# Nanobody variants against Required for excision 1-B domain-containing protein

Target, the molluscan Required for excision 1-B domain-containing protein (possibly one domain of it): MTDSVSVTDNSFETTAVKLLQRFHLLQQERVETYTLFEEGFVAYLKGHPNYNFPLYRQLVHEITETFNKISTDIIVIKTRLNDDHQQNTVAGLVSKIQDQEQKKLETTVQHQISRQNELDHPDVPEHKEQSESHKEKLKEVVDKINDFLEELKYESEELYAEEEDESHVER

Starting nanobody, numbered sequentially along the chain: QLQLVESGGGLVQAGGSMRLSCAASGSIITDPMGWHRQAPGKQRELVAAIIFILTNYDDSVKGRFTISRDNTKNTVYLQMNSLKVEDTAVYYCARLAIFSSGEIYWGQGTQVTVSS

Folding the sequences together gives this model.
């Protein structure tokens, strides 16, 4: 009923198109996770000056597990696109998106720190300047991610067309 | 490629203090970091963790140990105060490298011995 064939079938039969579809699903999950992260952080800030650390800690734990799962799966997708499907350009774009996603998380955290500093020290104008700077940087990083995603769409367009043709054998 | 180097361990008298350091290769601001310890014959256990701006501690060390991070030096610290003989263990720095592999990376460990 179950044998070694099903294990090799998973590795062997996954197509480049299916890997890309999963990548885009994972990117959608990442965007949704950032929305939850921001909503939870805003709720946390509303507790000022008596922050609910235990509740926010629980949220951050869940967010971090989700980011780790997404990133791990994307790394596997990139490796399989490159090594199993010879899609070096597409895998390279996935890698560039991952580089920007790391910068996005770094900048998001820096932005959170500066926003809390604004609340804790409202008479220090540098905190607002830092917060505005991180927000602007975050927009730049997101724009780069979107640019790479658009480039990925163009570079993968032929793969989607070829897979549709192969599924239609009648003439 | 990802390396963690612990330092600061050694022998200390009960009631004393000690600070451990963990130097990481590359930026750690996005990565959960933690200190674990393993006493002889025991399982490795989480002592303290830091995720972004948040910290978490095992109940046995709350109020005595403080985890902190210097992102400009890519270093995590464990300040240990009011040390007890039962704190004697090998202490390990741990890093969850979200954007490298998603695996947990461990340092070599540093021995902390608390004498009565």
């Amino acid at each position: 009923m179950t044998d070694s064939v099903s294990v090799t079938d998973n590795s062997f039969e996954t197509t480049a198109v299916k890997l890309l579809q999963r990548f885009h699903l994972l990117q959608q999950e990442r965007v949704e996770t950032y929305t939850l992260f921001e909503e939870g952080f805003v709720a946390y800030l509303k507790g000022h000056p008596n922050y609910n650390f235990p509740l926010y800690r629980q949220l951050v734990h869940e967010i971090t597990e989700t980011f780790n799962k997404i990133s791990t799966d994307i790394i596997v997708i990139k490796t399989r696109l490159n090594d199993d499907h010879q899609q070096n350009t597409v895998a390279g774009l996935v890698s560039k998106i991952q580089d920007q996603e790391q910068k996005k998380l770094e900048t998001t955290v820096q932005h959170q720190i500066s926003r809390q500093n604004e609340l804790d020290h409202p008479d220090v104008p540098e905190h607002k300047e830092q917060s505005e700077s991180h927000k602007e940087k975050l927009k730049e990083v997101v724009d780069k991610i979107n640019d790479f995603l658009e480039e990925l769409k163009y570079e993968s367009e032929e793969l989607y067309a070829e897979e549709e043709d192969e599924s239609h054998v009648e003439r | 490629q990802l390396q963690l180097v612990e330092s600061g361990g050694g022998l200390v008298q009960a009631g004393g203090s000690m600070r451990l350091s963990c130097a990481a290769s590359g930026s750690i601001i996005t990565d959960p970091m933690g200190w674990h310890r393993q006493a002889p014959g025991k399982q490795r256990e989480l002592v303290a963790a830091i995720i972004f701006i948040l910290t978490n501690y095992d109940d046995s060390v709350k109020g005595r140990f403080t985890i902190s991070r210097d992102n400009t030096k890519n270093t995590v610290y464990l300040q240990m105060n009011s040390l007890k003989v039962e704190d004697t263990a090998v202490y390990y720095c741990a890093r969850l490298a979200i954007f490298s592999s998603g695996e947990i990376y461990w340092g070599q460990g540093t021995q902390v011995t608390v004498s009565s």

All structures and binding outcomes here come from prediction, not measurement.

## F52I

Phe52, in the binder's CDR2, rests against target Phe37, Val60, Leu105 and Val109. Versus the starting design, the F52I variant is predicted to be the weaker binder. It has no reliable pose, but isoleucine plausibly covers less of this hydrophobic patch than a ring does. The start remains the working design.

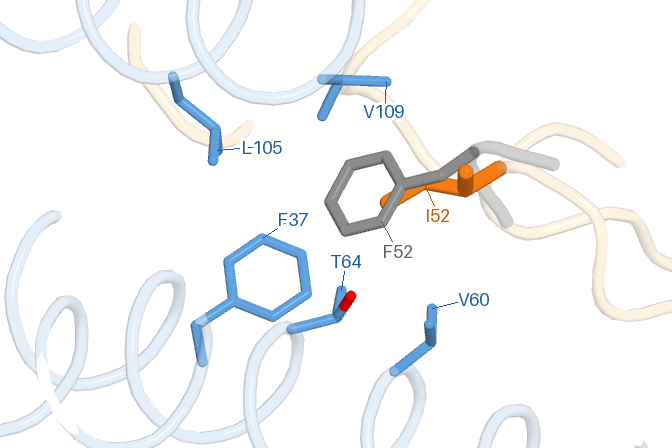
F52I with target Phe37, Val60, Leu105 and Val109, showing the old side chain in gray, the new one in orange and target residues in blue. Only one of the repeated predictions is pictured each time, with dashes for its possible hydrogen bonds; the text counts only contacts that most of the models share.

## I29R+S100F

In CDR1, Ile29 contacts target Glu106 and Val109, while Ser100 in CDR3 grazes target Ile75. Set against the working design, the I29R+S100F variant binds more weakly in the prediction. Its placement is uncertain. Arginine may suit Val109 poorly, although neither mutation can be blamed separately, and both are dropped.

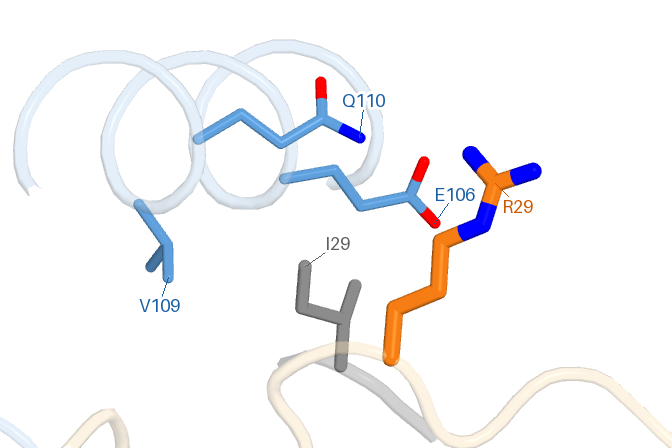
I29R, laid onto the earlier design's pose, with target Glu106, Val109 and Gln110.

## I98G

Ile98 in CDR3 lies against target Asn68, and its backbone hydrogen-bonds to target Ser71. I98G is expected to give a poorer binder than the working design. The new contacts cannot be assigned. Glycine removes the side chain and may loosen the backbone that makes the bond, so Ile98 stays.

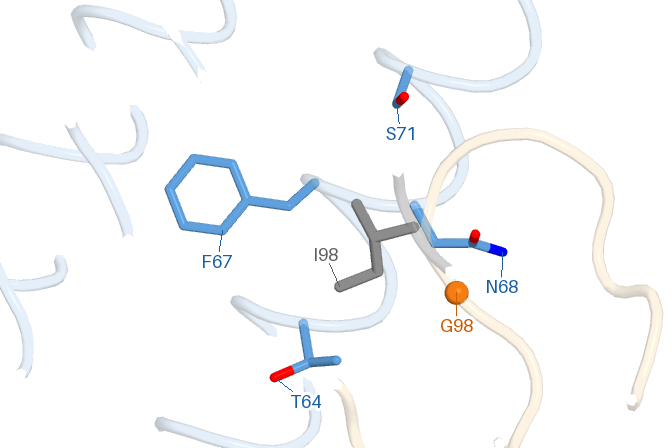
I98G, laid onto the earlier design's pose, with target Thr64, Phe67, Asn68 and Ser71.

## S100Y+S101G

Both CDR3 serines sit at the fringe of the interface, Ser100 near target Ile75 and Ser101 near target Thr72 and Ile75. Versus the working design, the S100Y+S101G variant is predicted to be the stronger binder.

Tyr100 only brushes target Ile75 and Gln102, while the Gly101 backbone hydrogen-bonds to Thr72. The backbone bond from binder Thr55 to target Arg57 is lost. The pair may seat the loop better against the target's helices, though their shares cannot be separated here. Both mutations enter the working design.

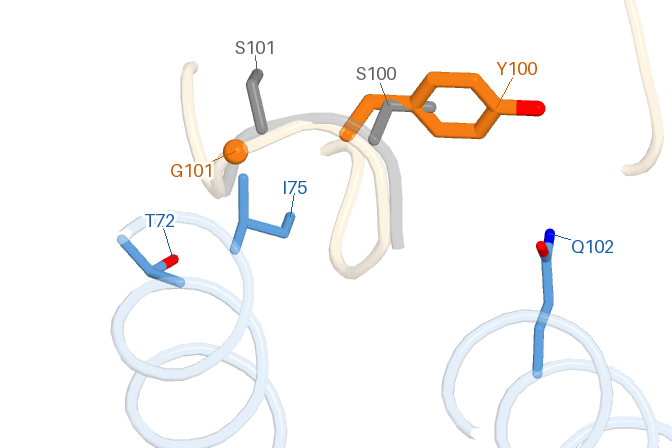
S100Y+S101G with target Thr72, Ile75 and Gln102.

## S27F

Ser27 in CDR1 hydrogen-bonds to target Glu106. Compared with the working design, the S27F variant is computed to bind far more weakly. No dependable pose emerges. Phenylalanine cannot make that bond and would bring a bulky nonpolar ring close to a carboxylate, which may explain the loss. Ser27 is retained.

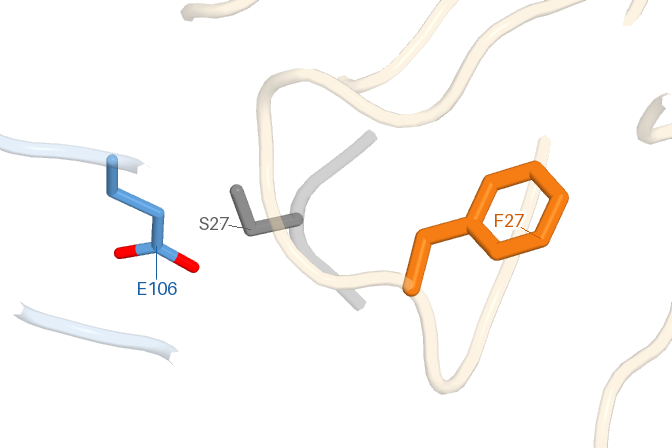
S27F, laid onto the earlier design's pose, with target Glu106.

## I51L

Ile51 in CDR2 sits against target Val60. With I51L, the prediction is a far poorer binder than the working design. The complex is too uncertain to read for contacts. Leucine has the same size and similar hydrophobicity, so its different branching is the likely problem. Ile51 stays.

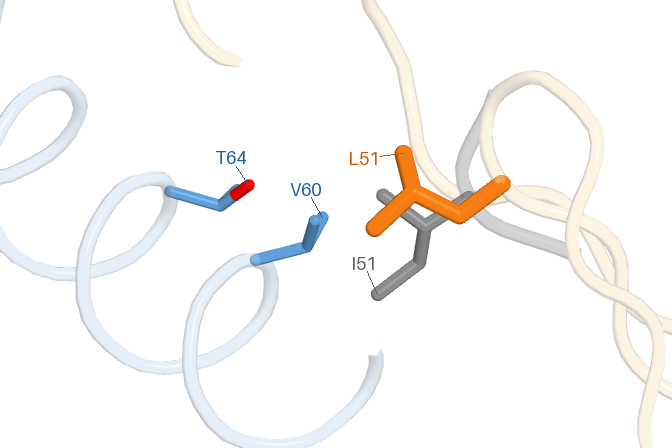
I51L with target Val60 and Thr64.

## F99Y

Phe99 in CDR3 lies along target Glu101, Gln102 and Leu105. Versus the working design, the F99Y variant is modelled as the weaker binder. It does not settle into a trustworthy pose. The added hydroxyl may lack room or a hydrogen-bond partner, and the mutation is dropped.

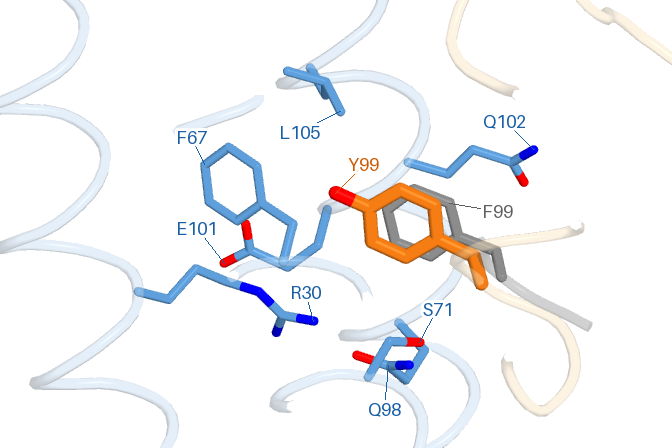
F99Y with surrounding target residues, including Glu101, Gln102 and Leu105.

## I29Y+F99N

Binder Ile29 now touches target Glu106, Val109 and Gln110, and binder Phe99 still meets target Glu101, Gln102 and Leu105. Against the working design, the I29Y+F99N variant is expected to bind much more weakly. Its interface is unresolved. Losing the ring at position 99 is a plausible cause, but so is crowding by Tyr29. Neither mutation is kept.

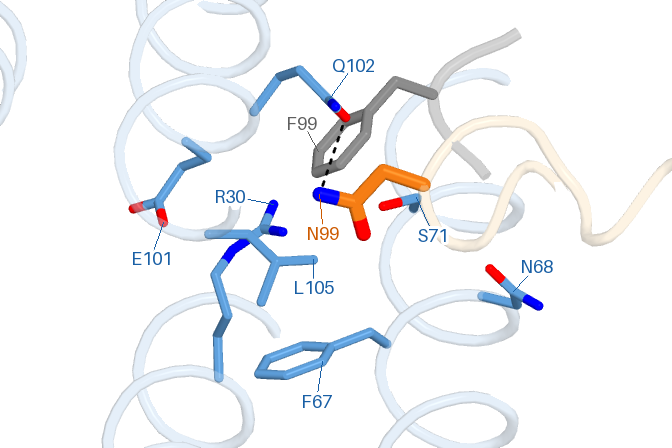
F99N with nearby target residues, including Ser71, Glu101, Gln102 and Leu105.

## N56Y+I98N

Asn56 in CDR2 makes only glancing contact with target Arg57, whereas binder Ile98 leans on target Asn68 and bonds through its backbone to target Ser71. N56Y+I98N gives a far poorer predicted binder than the working design. No pose can be trusted. A need for nonpolar bulk at position 98 would fit both this result and I98G, although N56Y may contribute. Both are set aside.

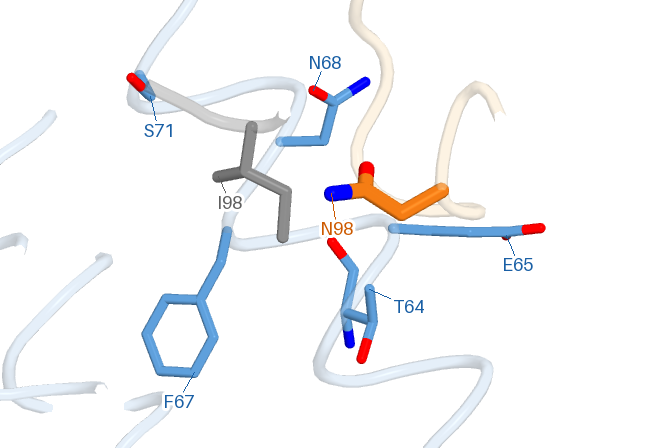
I98N, laid onto the earlier design's pose, with target Thr64, Glu65, Phe67, Asn68 and Ser71.

## Y100T

Binder Tyr100 lightly touches target Ile75 and Gln102. Versus the working design, the Y100T variant is predicted to be much the weaker binder. Its placement is unclear, and the tyrosine's sparse contacts do not explain so large a loss. Perhaps the ring supports the shape of CDR3, or the branched threonine distorts it. Tyr100 stays.

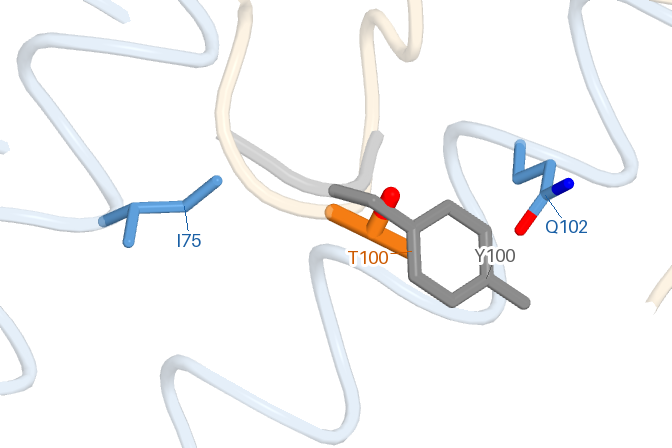
Y100T with target Ile75 and Gln102.

## T30I

Thr30 in CDR1 rests on target Leu105 and Glu106. Set against the working design, the T30I variant binds far more tightly in the prediction.

Ile30 touches the same residues. It keeps threonine's branching but replaces the hydroxyl with hydrocarbon, which probably suits Leu105 and the nonpolar stem of Glu106.

Contacts also shift elsewhere. Binder Thr55 regains its backbone bond to target Arg57, binder Ile98 reaches target Thr64, and binder Phe99 trades target Leu105 for Ser71. Binder Ser27 loses its bond to Glu106, which suggests that S27F suffers from more than a missing bond. T30I joins the working design.

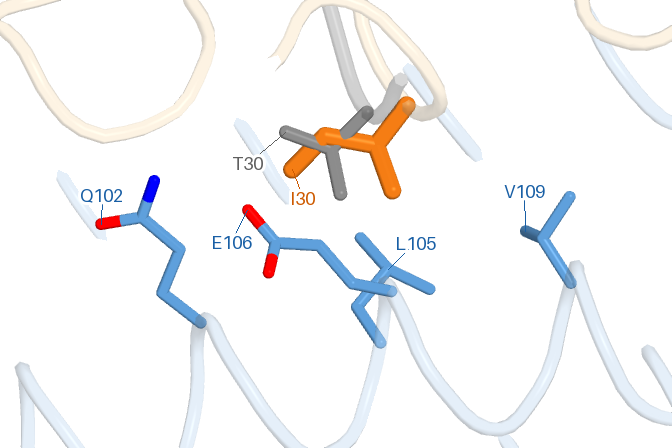
T30I with target Gln102, Leu105, Glu106 and Val109.

## I30M

Binder Ile30 contacts target Leu105 and Glu106. I30M is expected to make a far poorer binder than the working design. The variant cannot be placed reliably. Methionine is also nonpolar but is longer and more flexible, so the site seems to favor a compact, branched shape as well as hydrophobicity. Ile30 is retained.

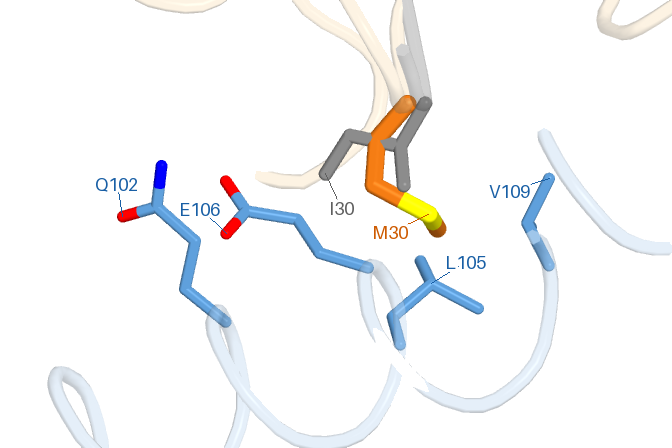
I30M, laid onto the earlier design's pose, with target Gln102, Leu105, Glu106 and Val109.

## F99L

Binder Phe99 now sits among target Ser71, Gln98, Glu101 and Gln102. Versus the working design, the F99L variant is computed to be the weaker binder by a wide margin. Its contacts remain undetermined. Leucine preserves the nonpolar character but probably cannot fill the space as a flat ring does. Phe99 stays.

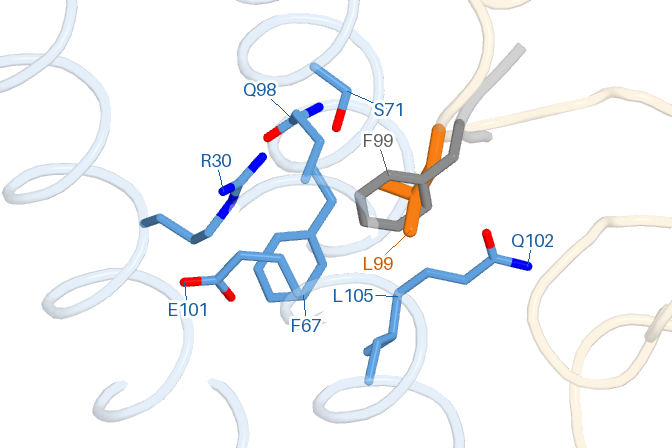
F99L with nearby target residues, including Ser71, Gln98, Glu101 and Gln102.

## G101R

In the working design, binder Gly101 now only skims target Thr72 and Ile75. The G101R variant and the working design are predicted to bind about equally well.

Arg101 makes slight contact with Thr72, and the bond from binder Ser27 to target Glu106 returns. The long side chain probably points toward solvent, and glycine appears not to be essential here. With no clear gain, the mutation is not carried forward.

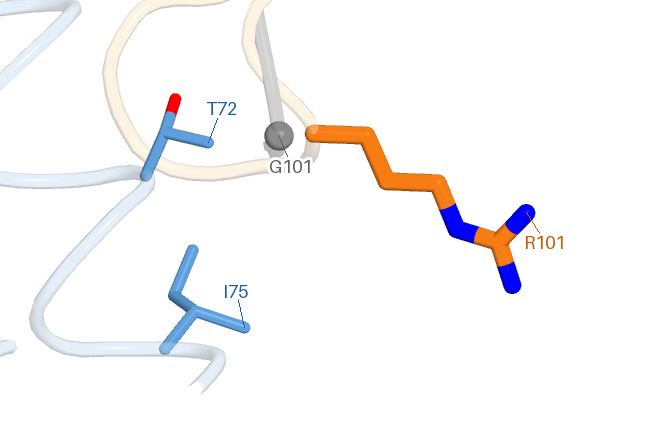
G101R with target Thr72 and Ile75.

## F52Y

Binder Phe52 now lies against target Phe37, Val60 and Val109. With F52Y, the prediction is a better binder than the working design.

Tyr52 keeps the same partners and shows no new hydrogen bond, so the contacts do not explain the gain. Unlike isoleucine, it preserves the ring over the hydrophobic patch, and its hydroxyl may be comfortable at a more polar rim. F52Y enters the working design.

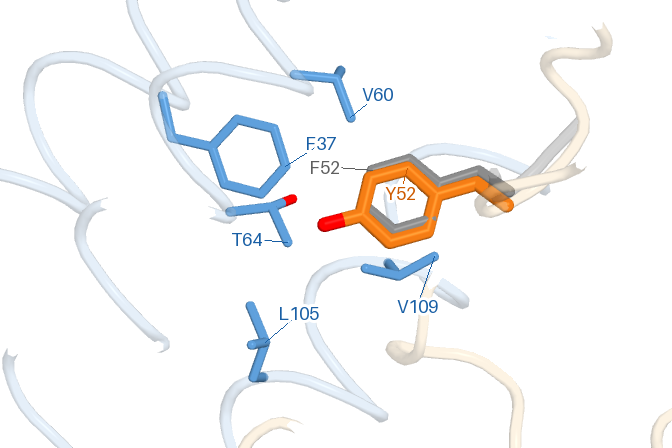
F52Y with target Phe37, Val60, Thr64, Leu105 and Val109.

## I51E

Binder Ile51 now touches target Val60 and Thr64. Versus the working design, the I51E variant is modelled as a roughly equal binder.

Glu51 lies against target Val60 and His61 and hydrogen-bonds to Thr64. Next to it, binder Tyr52 leaves target Phe37, meets target Tyr56 and Ile113, and hydrogen-bonds to target Gln112. These gains may offset the lost packing. Since glutamate is tolerated and leucine is not, fit seems to matter more here than hydrophobicity. The working design keeps Ile51.

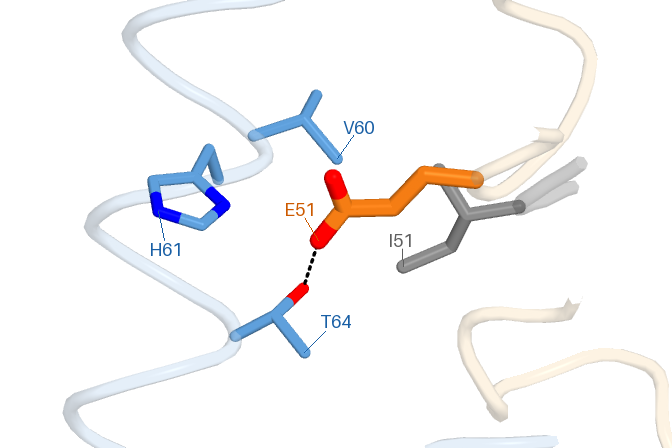
I51E with target Val60, His61 and Thr64.

## F99H

Binder Phe99 contacts target Ser71, Gln98, Glu101 and Gln102. Compared with the working design, the F99H variant is expected to bind far more weakly. No convincing pose is found. Histidine is flat but smaller and more polar, so the site probably favors a nonpolar ring against the carbon atoms of these polar neighbors. The mutation is dropped.

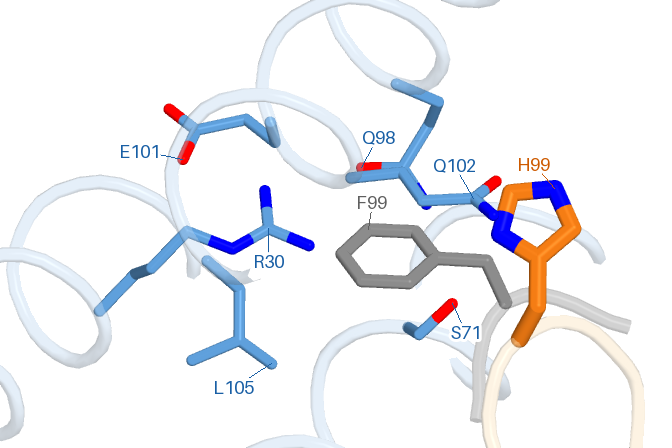
F99H with surrounding target residues, including Ser71, Gln98, Glu101 and Gln102.

## T30I+F52Y+S100Y+S101G

The best design of the series carries these four mutations. It is predicted to bind far better than the start, and its interface is modelled with confidence.

Final sequence: QLQLVESGGGLVQAGGSMRLSCAASGSIIIDPMGWHRQAPGKQRELVAAIIYILTNYDDSVKGRFTISRDNTKNTVYLQMNSLKVEDTAVYYCARLAIFYGGEIYWGQGTQVTVSS

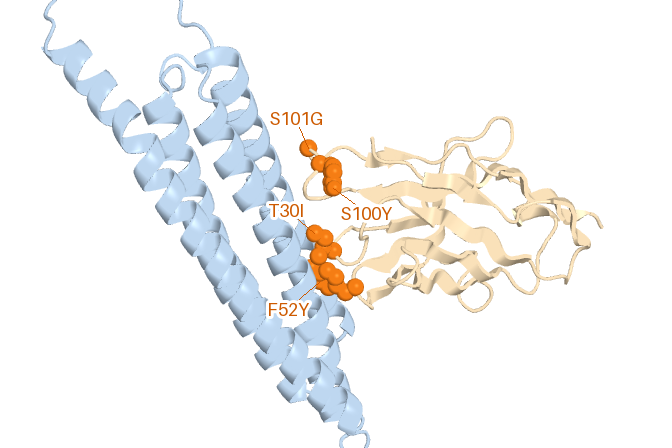
The whole final complex, with the target in pale blue, the binder in pale orange and the side chains that differ from the start as orange spheres.

The predictions favor closely fitted, mostly nonpolar side chains from all three binder loops against the target's helices. Binder position 30 does best with a compact, branched isoleucine on target Leu105 and Glu106. Position 52 favors an aromatic ring over target Phe37, Val60 and Val109, with tyrosine ahead of phenylalanine. In CDR3, isoleucine is preferred at position 98, where it meets target Thr64, Phe67 and Asn68 and bonds through its backbone to Ser71. Phenylalanine outranks every alternative tried at position 99, and Tyr100 is worth keeping despite its light contact.

Binder Ile29, Pro32, Ile53 and Leu54 add packing, and the backbones of binder Thr55 and Gly102 bond to target Arg57 and Thr72 respectively, though no variant isolates their importance. There is some latitude at binder position 51, which accepts isoleucine or glutamate, and at 101, which accepts glycine or arginine.

The predictions argue against a bulky ring at binder position 27, losing the ring at 52, stripping the side chain from 98, or placing threonine at 100. They also disfavor swaps that look conservative, such as I30M, I51L and F99Y, which suggests that this surface selects for side-chain shape as much as for hydrophobicity.